Substitutions in a nanobody modelled against a Haloferacales cupredoxin domain-containing protein

Target, a cupredoxin domain-containing protein from Haloferacales: MVETTTVTMKNSQYSPRNITVDAGSTVTWTNEDSSEHTVTNASDDWKKDVEVGGDESTSHTFTQSGVYDVYCRYHGSADSLSGMSMKIAVGNTSINDPLGGSGGGGGSGGY

Starting nanobody (VHH): QVQLQESGGGLVQSGGSLRLSCAASRNISIFTHMGWYRQAPGNQRELVASITNRGRAHYVDSVKGRFTISRDIAENTVYLQMNSLNPEDTAVYYCKGVVNTPDSSEKYWGKGTQVTVSS

The two are predicted to dock like this:
Amino acid sequence: MVETTTVTMKNSQYSPRNITVDAGSTVTWTNEDSSEHTVTNASDDWKKDVEVGGDESTSHTFTQSGVYDVYCRYHGSADSLSGMSMKIAVGNTSINDPLGGSGGGGGSGGY
Amino acid sequence: QVQLQESGGGLVQSGGSLRLSCAASRNISIFTHMGWYRQAPGNQRELVASITNRGRAHYVDSVKGRFTISRDIAENTVYLQMNSLNPEDTAVYYCKGVVNTPDSSEKYWGKGTQVTVSS
Repeated sequence: MVETTTVTMKNSQYSPRNITVDAGSTVTWTNEDSSEHTVTNASDDWKKDVEVGGDESTSHTFTQSGVYDVYCRYHGSADSLSGMSMKIAVGNTSINDPLGGSGGGGGSGGY
Repeated sequence: QVQLQESGGGLVQSGGSLRLSCAASRNISIFTHMGWYRQAPGNQRELVASITNRGRAHYVDSVKGRFTISRDIAENTVYLQMNSLNPEDTAVYYCKGVVNTPDSSEKYWGKGTQVTVSS
């Protein structure tokens, strides 16, 4: 997992795919592709479904501890978190089933 | 509510040009981005070009170099200049505008304008 509040959408992937933040943190997604992506809840413990155009951003503040699932409606699936998807661990929670990092990560940085 | 109205469609010969207009009933700066989409019979509506609130344009590969999206904020209008048209560009063209709230997007669509390119 990567401790960060900044997520990049590029090559139809969220980077990093698995992040941890403190409760009360604001996470920001920035789209570096020309295609539209969404930031959409894939778990029922929050609500978000925002279209993010090229070079634009959206944010969400997570106040309650838990693991939050995110996907892009165009390039991912909520059912199995396949494709363009990510997990966010908020507070003192752990991601028990982290997503594979091959699509988004690669370096030690994980930004 | 925002209303979007397309105009400028029609019949054109292969190799020809058309300019589409999308007039908005309100200041287009309220949109985080706007775009042109097209739908041919039997196909899904697909992105053609988009423009951000800061004026940066994006294009799908099939139209790069032939189409240009632009806007005139003073006229509340977005344009699509279409050059070197071919029969595969035949479709209904729709204007879309997106207004974001913190948790969701409000999407506004025009009613469409037909573009027909004859061989």

The site comprises target residues S34 to E36, K47 to E56, T58 to H60, R73 and Y74, a mixture of strands and loops. All structures and binding outcomes here are predictions drawn from modelled interfaces, not measurements. Numbering is sequential along each chain and follows no antibody scheme. Residues belong to the nanobody unless marked as the target's.

1. H33R in CDR1 and S104V in CDR3 are made in the starting nanobody, which has no reliable placement on the target and thus no contacts to assign. Computed binding goes up sharply, and both substitutions are carried forward. R33 forms salt bridges with target E36, E51 and E56, hydrogen-bonds to the target E51 backbone and lies against target E51 and G53. V104 only grazes target D49 and V50. Arginine plausibly suits this cluster of negative charges, although the design does not separate the two substitutions.

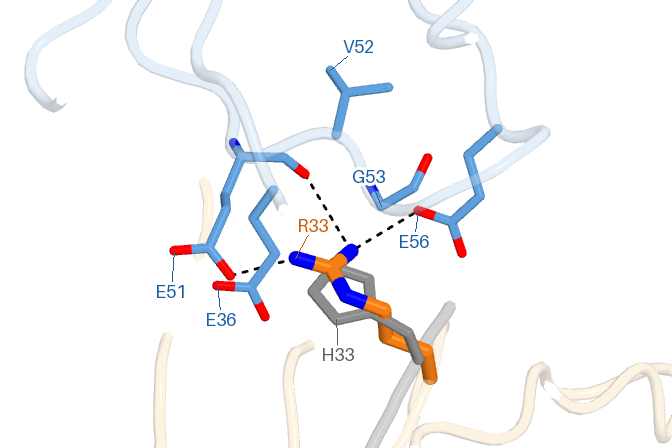
H33R beside target E36, E51, V52, G53 and E56, with the old side chain gray, the new one orange and target residues blue. Only one of the repeated predictions is pictured each time, with dashes for its possible hydrogen bonds; the description keeps to bonds found in a majority of the models.

2. T32I replaces a CDR1 threonine that lightly touches target E56. The design comes out far behind in the prediction and is dropped. The nanobody no longer settles into a dependable position. So faint a contact does not explain the loss; a larger, nonpolar side chain may disturb the loop next to R33.

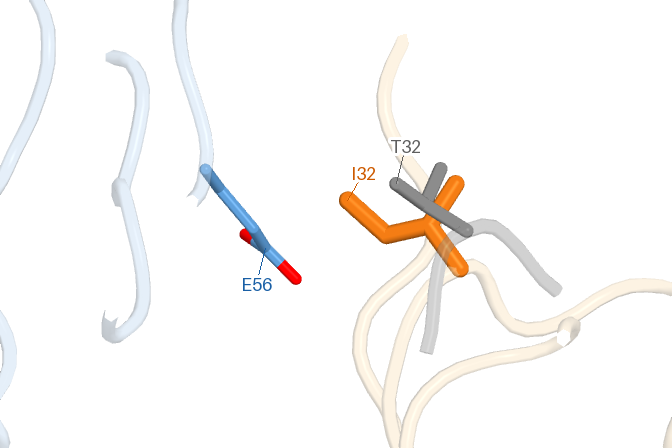
T32I with target E56.

3. R33N puts a short, neutral amide in place of the arginine that bridges target E36, E51 and E56. Computed binding goes down steeply, so R33 stays. No convincing complex emerges, probably because asparagine offers neither the charge and reach to engage the glutamates nor much surface for packing.

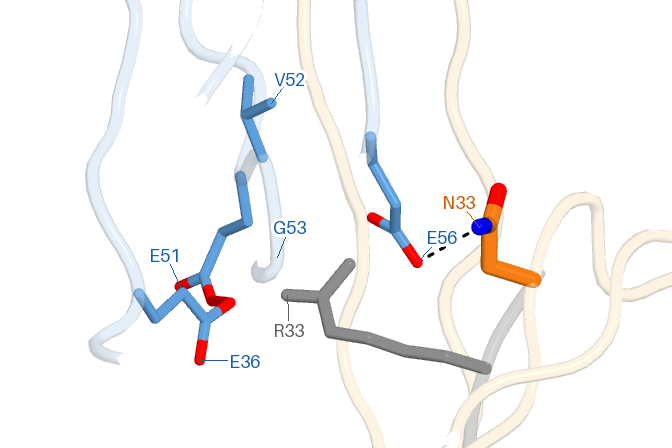
R33N with target E36, E51, V52, G53 and E56.

4. Y59F removes the hydroxyl from a CDR2 tyrosine that just reaches target S34. The prediction is about level with the best design so far, and the substitution is not kept. F59 makes the same marginal contact, suggesting that the hydroxyl matters little. Elsewhere, R33 loses its salt bridge to target E36 and its packing against target E51 without evident cost.

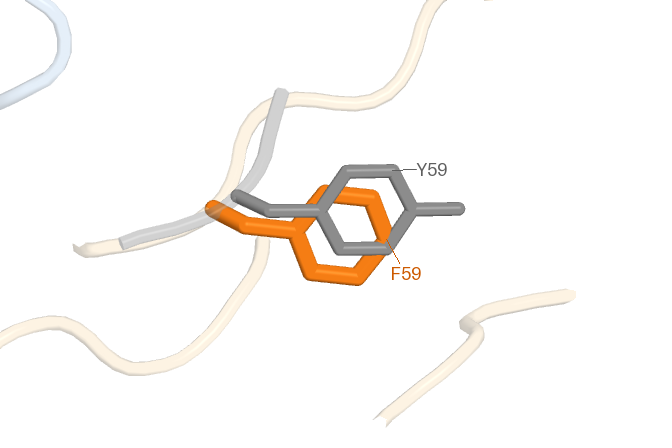
Y59F, with no target residue near enough to draw.

5. R33H is combined with T52I, R56S and Y59G in CDR2. Beforehand, R33 bridges the target glutamates, R56 pairs with target D55, and T52 and Y59 brush target E56 and S34, respectively. The design comes out behind in the prediction and is set aside. H33 hydrogen-bonds to target E36 and E56, I52 rests against target E56, S56 hardly reaches target D55, and G59 has no lasting contact. The salt bridges lost at 33 and 56 may contribute, but no substitution is isolated.

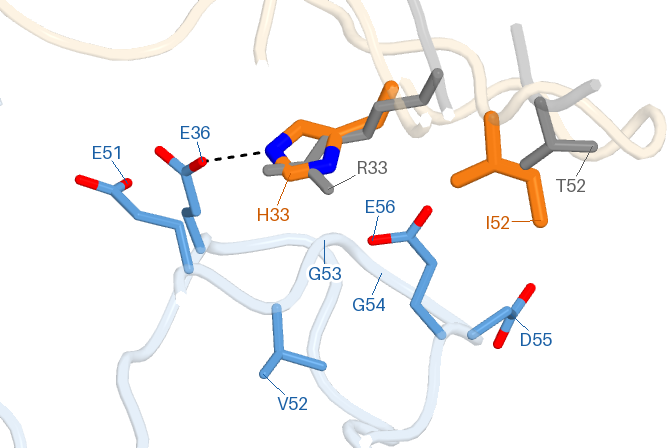
R33H and T52I with target E36 and E51 through E56.

6. R56G, H58Y, V104P and S105D alter CDR2 and CDR3 together. R56 pairs with target D55, H58 hydrogen-bonds to target G54 and D55, V104 skims target D49 and V50, and S105 hydrogen-bonds to the backbone of target D49 and E51. Computed binding goes down by a wide margin, and none is kept. The model gives no trustworthy placement. Aspartate may be repelled by the acidic target strand, or proline may distort CDR3.

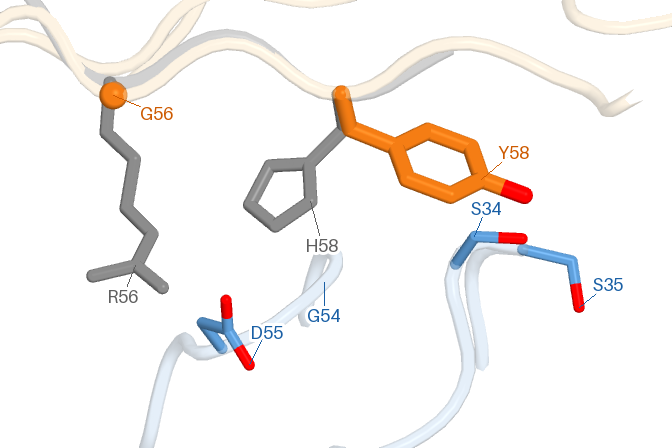
H58Y and R56G laid onto the earlier design's pose, with target S34, S35, G54 and D55.

7. Y59F accompanies K96S, T101V and K107Y in CDR3. K96 forms salt bridges with target E36 and E51, K107 lies against target E51, and Y59 and T101 graze target S34 and V50, respectively. In the prediction this design falls far behind, and it is discarded. Its position on the target is uncertain. Since Y59F alone makes little difference, the CDR3 substitutions are likelier causes, perhaps through loss of the K96 charge.

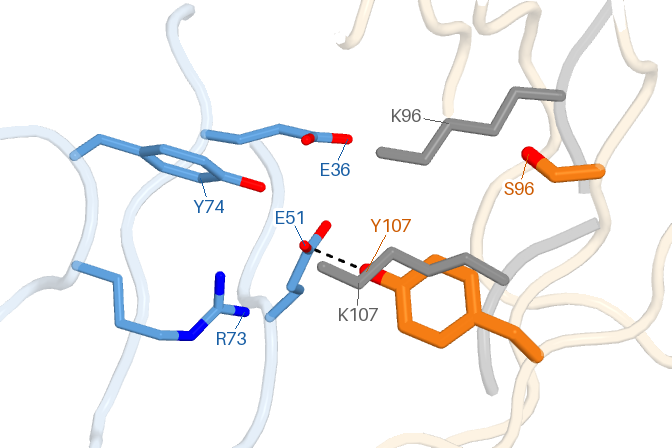
K107Y and K96S with target E36, E51, R73 and Y74.

8. S105P replaces the serine that pairs backbone to backbone with target D49 and hydrogen-bonds to the target E51 backbone. Computed binding goes down sharply, and S105 is retained. No reliable binding mode remains. Proline has neither a backbone NH nor a hydroxyl and restricts the chain's shape, so it probably breaks the pairing with the target strand.

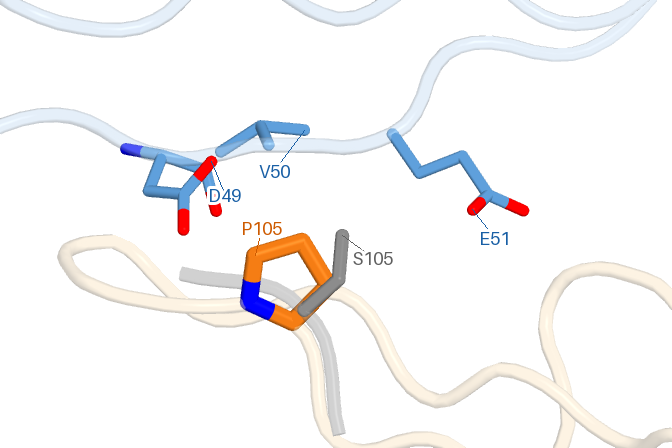
S105P laid onto the earlier design's pose, with target D49, V50 and E51.

9. H58F and T101F introduce phenylalanines. H58 packs against and hydrogen-bonds to target G54 and D55, while T101 only brushes target V50. Computed binding is essentially unchanged, and neither is adopted. F58 leans on target S34 instead, which may offset the lost hydrogen bonds. F101, despite its size, still scarcely meets target V50.

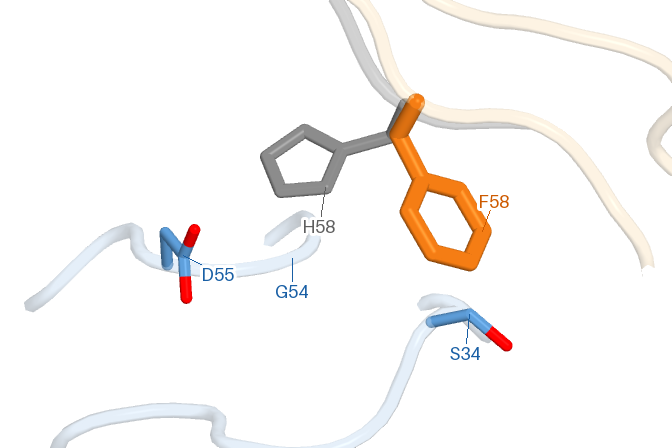
H58F with target S34, G54 and D55.

10. K96V, N100T, P102V and V104Y all fall in CDR3. K96 bridges target E36 and E51, N100 hydrogen-bonds to the target E51 backbone, the P102 backbone bonds to target K48, and V104 grazes target D49 and V50. Computed binding goes down, leaving the best design so far in place. V102 and Y104 reproduce the earlier contacts, but V96 has no steady partner, T100 lacks the hydrogen bond, and R33 loses its salt bridge to target E51. Weaker engagement of that glutamate may outweigh gains such as a bridge from K107 to target E36.

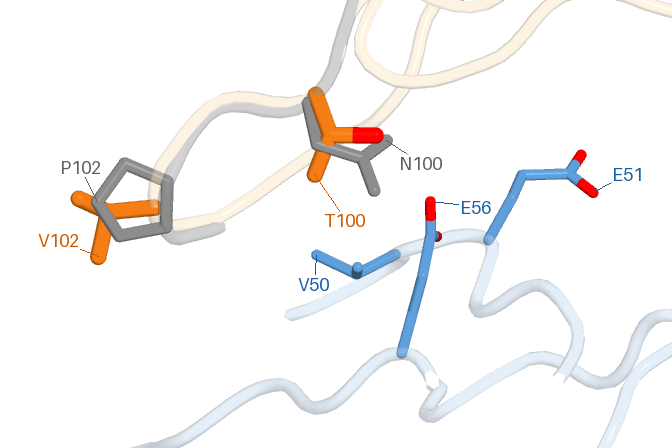
P102V and N100T with target V50, E51 and E56.

11. T52N changes a CDR2 threonine in faint contact with target E56. The design comes out ahead in the prediction and becomes the best design so far. N52 touches target E56 just as faintly. H58 trades its hydrogen bond to the target G54 backbone for packing against target S34, and R33 and K96 lose their bridges to target E36. These contacts do not explain the gain.

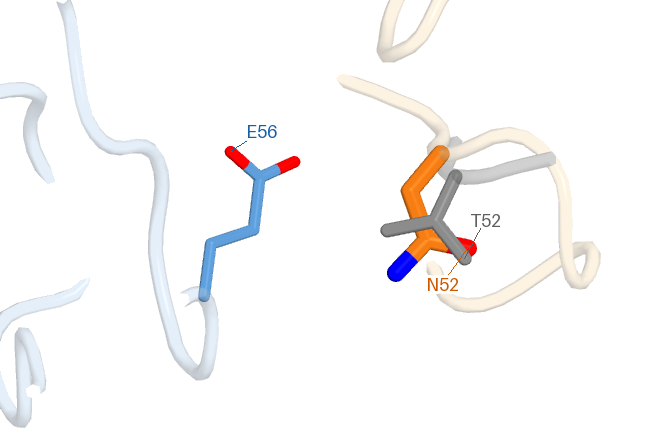
T52N with target E56.

12. R33K and S105W replace the arginine that now bridges target E51 and E56 and the serine bonded to the backbone of target D49 and E51. Computed binding goes down steeply, and both are rejected. The complex cannot be modelled with confidence. Lysine keeps the charge but lacks arginine's broad hydrogen-bonding group, while tryptophan may crowd the strand pairing; either could be responsible.

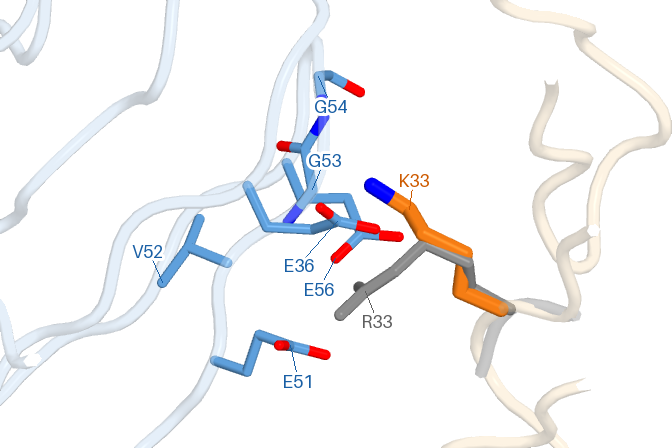
R33K laid onto the earlier design's pose, with target residues including E36, E51 and E56.

13. R33H, this time alone, replaces the arginine paired with target E51 and E56. The prediction puts it far behind the best design so far, which keeps R33. H33 hydrogen-bonds to target E36 and E56 and packs into the same patch, but forms no salt bridge. Being shorter and mostly neutral, histidine probably brings a polar ring among the glutamates without balancing their charge.

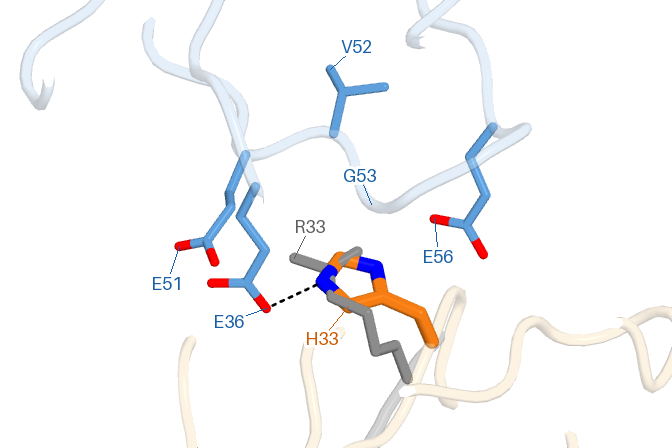
R33H with target E36, E51, V52, G53 and E56.

14. R33I, N52A, N53L and V104F span all three CDRs. R33 bridges target E51 and E56, N52 grazes target E56, N53 has no steady contact, and V104 skims target D49 and V50. Computed binding goes up, and all four are carried forward. I33 packs against target E36, E51 and G53, A52 against target G53 and E56, and F104 against target K47. The backbones of L53 and R54 gain hydrogen bonds to target E56. Closer packing and these bonds apparently make up for the missing salt bridges, though the credit belongs to the set.

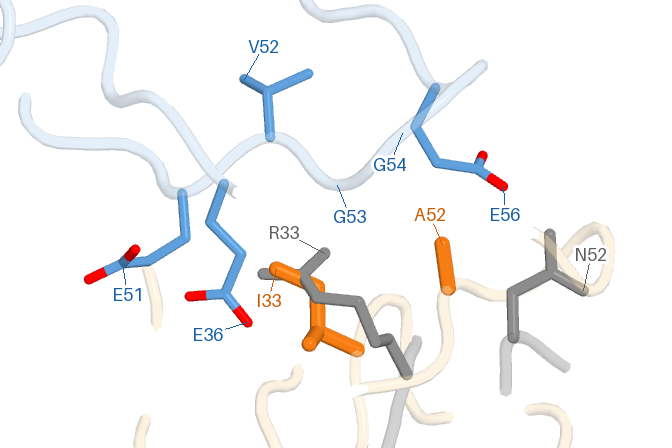
R33I and N52A with target E36, E51, V52, G53, G54 and E56.

15. T32D joins L53R, R54L and R56Y. T32 lightly touches target E56, the L53 and R54 backbones bond to that glutamate, R54 also bonds to the target D55 backbone, and R56 forms a salt bridge with target D55. This design comes out far behind in the prediction and is not kept. D32 puts negative charge close to target E56, L54 loses the hydrogen bonds and Y56 the salt bridge, while R53 preserves the backbone bond. Repulsion together with lost polar contacts is a likely cause.

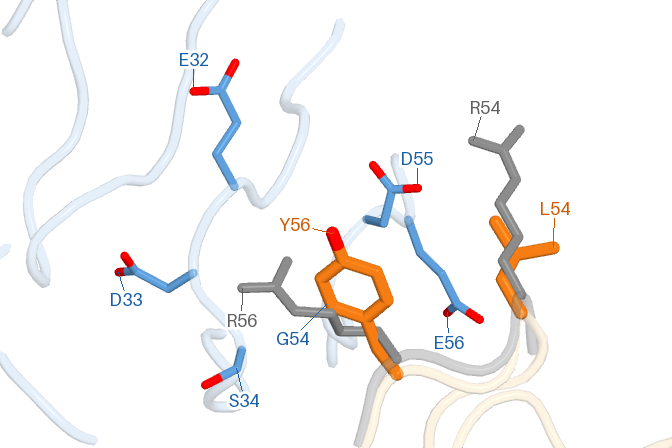
R56Y and R54L with target E32, D33, S34, G54, D55 and E56.

16. I33R and A52N restore earlier residues, alongside R56S and K107Y. I33 packs against target E36, E51 and G53, and A52 against target G53 and E56. R56 pairs with target D55, while K107 pairs with target E51 but sits near the positive target R73. Computed binding goes up, and all four are kept. R33 again bridges target E36, E51 and E56, and Y107 lies against target E51 and hydrogen-bonds to target R73. Framework Y37 and L47 gain contact with target E36. N52 and S56 touch the target only lightly, and the backbone bonds from L53 and R54 to target E56 disappear. Restored charge pairing and relief of repulsion may together outweigh those losses.

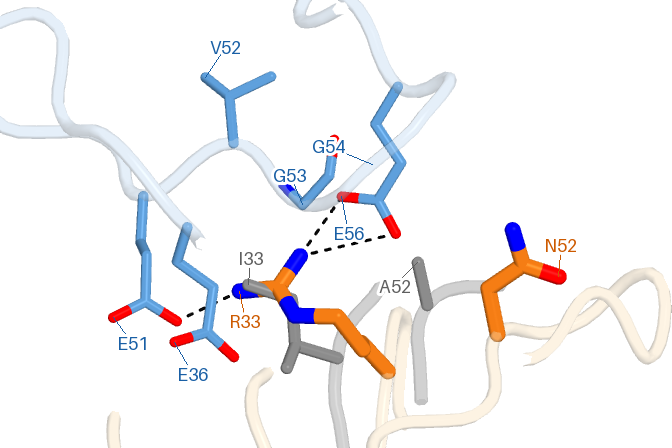
I33R and A52N with target E36, E51, V52, G53, G54 and E56.

Design 16 is the best overall, with a confidently modelled interface and predicted binding far above the start. It carries H33R, T52N, N53L, R56S, S104F and K107Y.

Final sequence: QVQLQESGGGLVQSGGSLRLSCAASRNISIFTRMGWYRQAPGNQRELVASINLRGSAHYVDSVKGRFTISRDIAENTVYLQMNSLNPEDTAVYYCKGVVNTPDFSEYYWGKGTQVTVSS

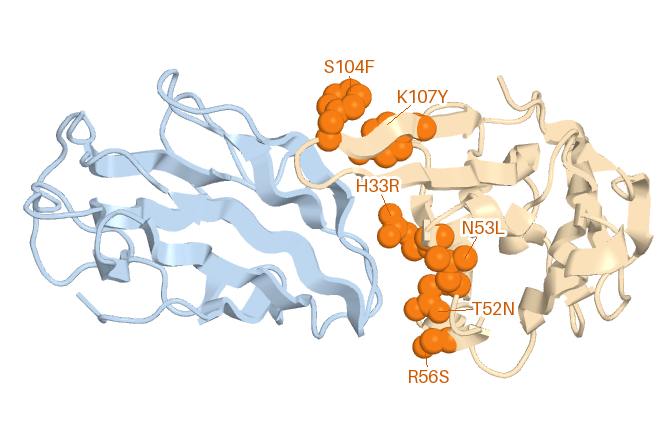
The whole final complex, with the target pale blue, the nanobody pale orange and side chains that differ from the start as orange spheres.

Against this target, the predictions favor a binder that answers the acidic cluster of target E36, E51 and E56 and pairs with the adjoining strand. Arginine at 33 reaches across the cluster, supported by K96 at target E51 and by Y37 and L47 at target E36. Isoleucine is accommodated at 33 in one combination, so charge there is favored without being indispensable. In CDR3, N100, P102, D103 and S105 hydrogen-bond along target K48 to E51, and D103 adds a salt bridge to target K48. Position 105 appears to need a small polar residue with a free backbone NH. A neutral hydrogen-bonding aromatic at 107 seems to suit target R73, although it is never tested alone. In CDR2, R54 and H58 engage target D55, and asparagine is preferred to threonine at 52. Positions 58, 59 and 101 tolerate phenylalanine.

The predictions disfavor asparagine or histidine at 33, isoleucine at 32 and proline at 105, each costly on its own. With less certainty, because the evidence comes from combined substitutions, they also argue against acidic residues at 32 or 105, bulk at 105, and removal of K96 or R54.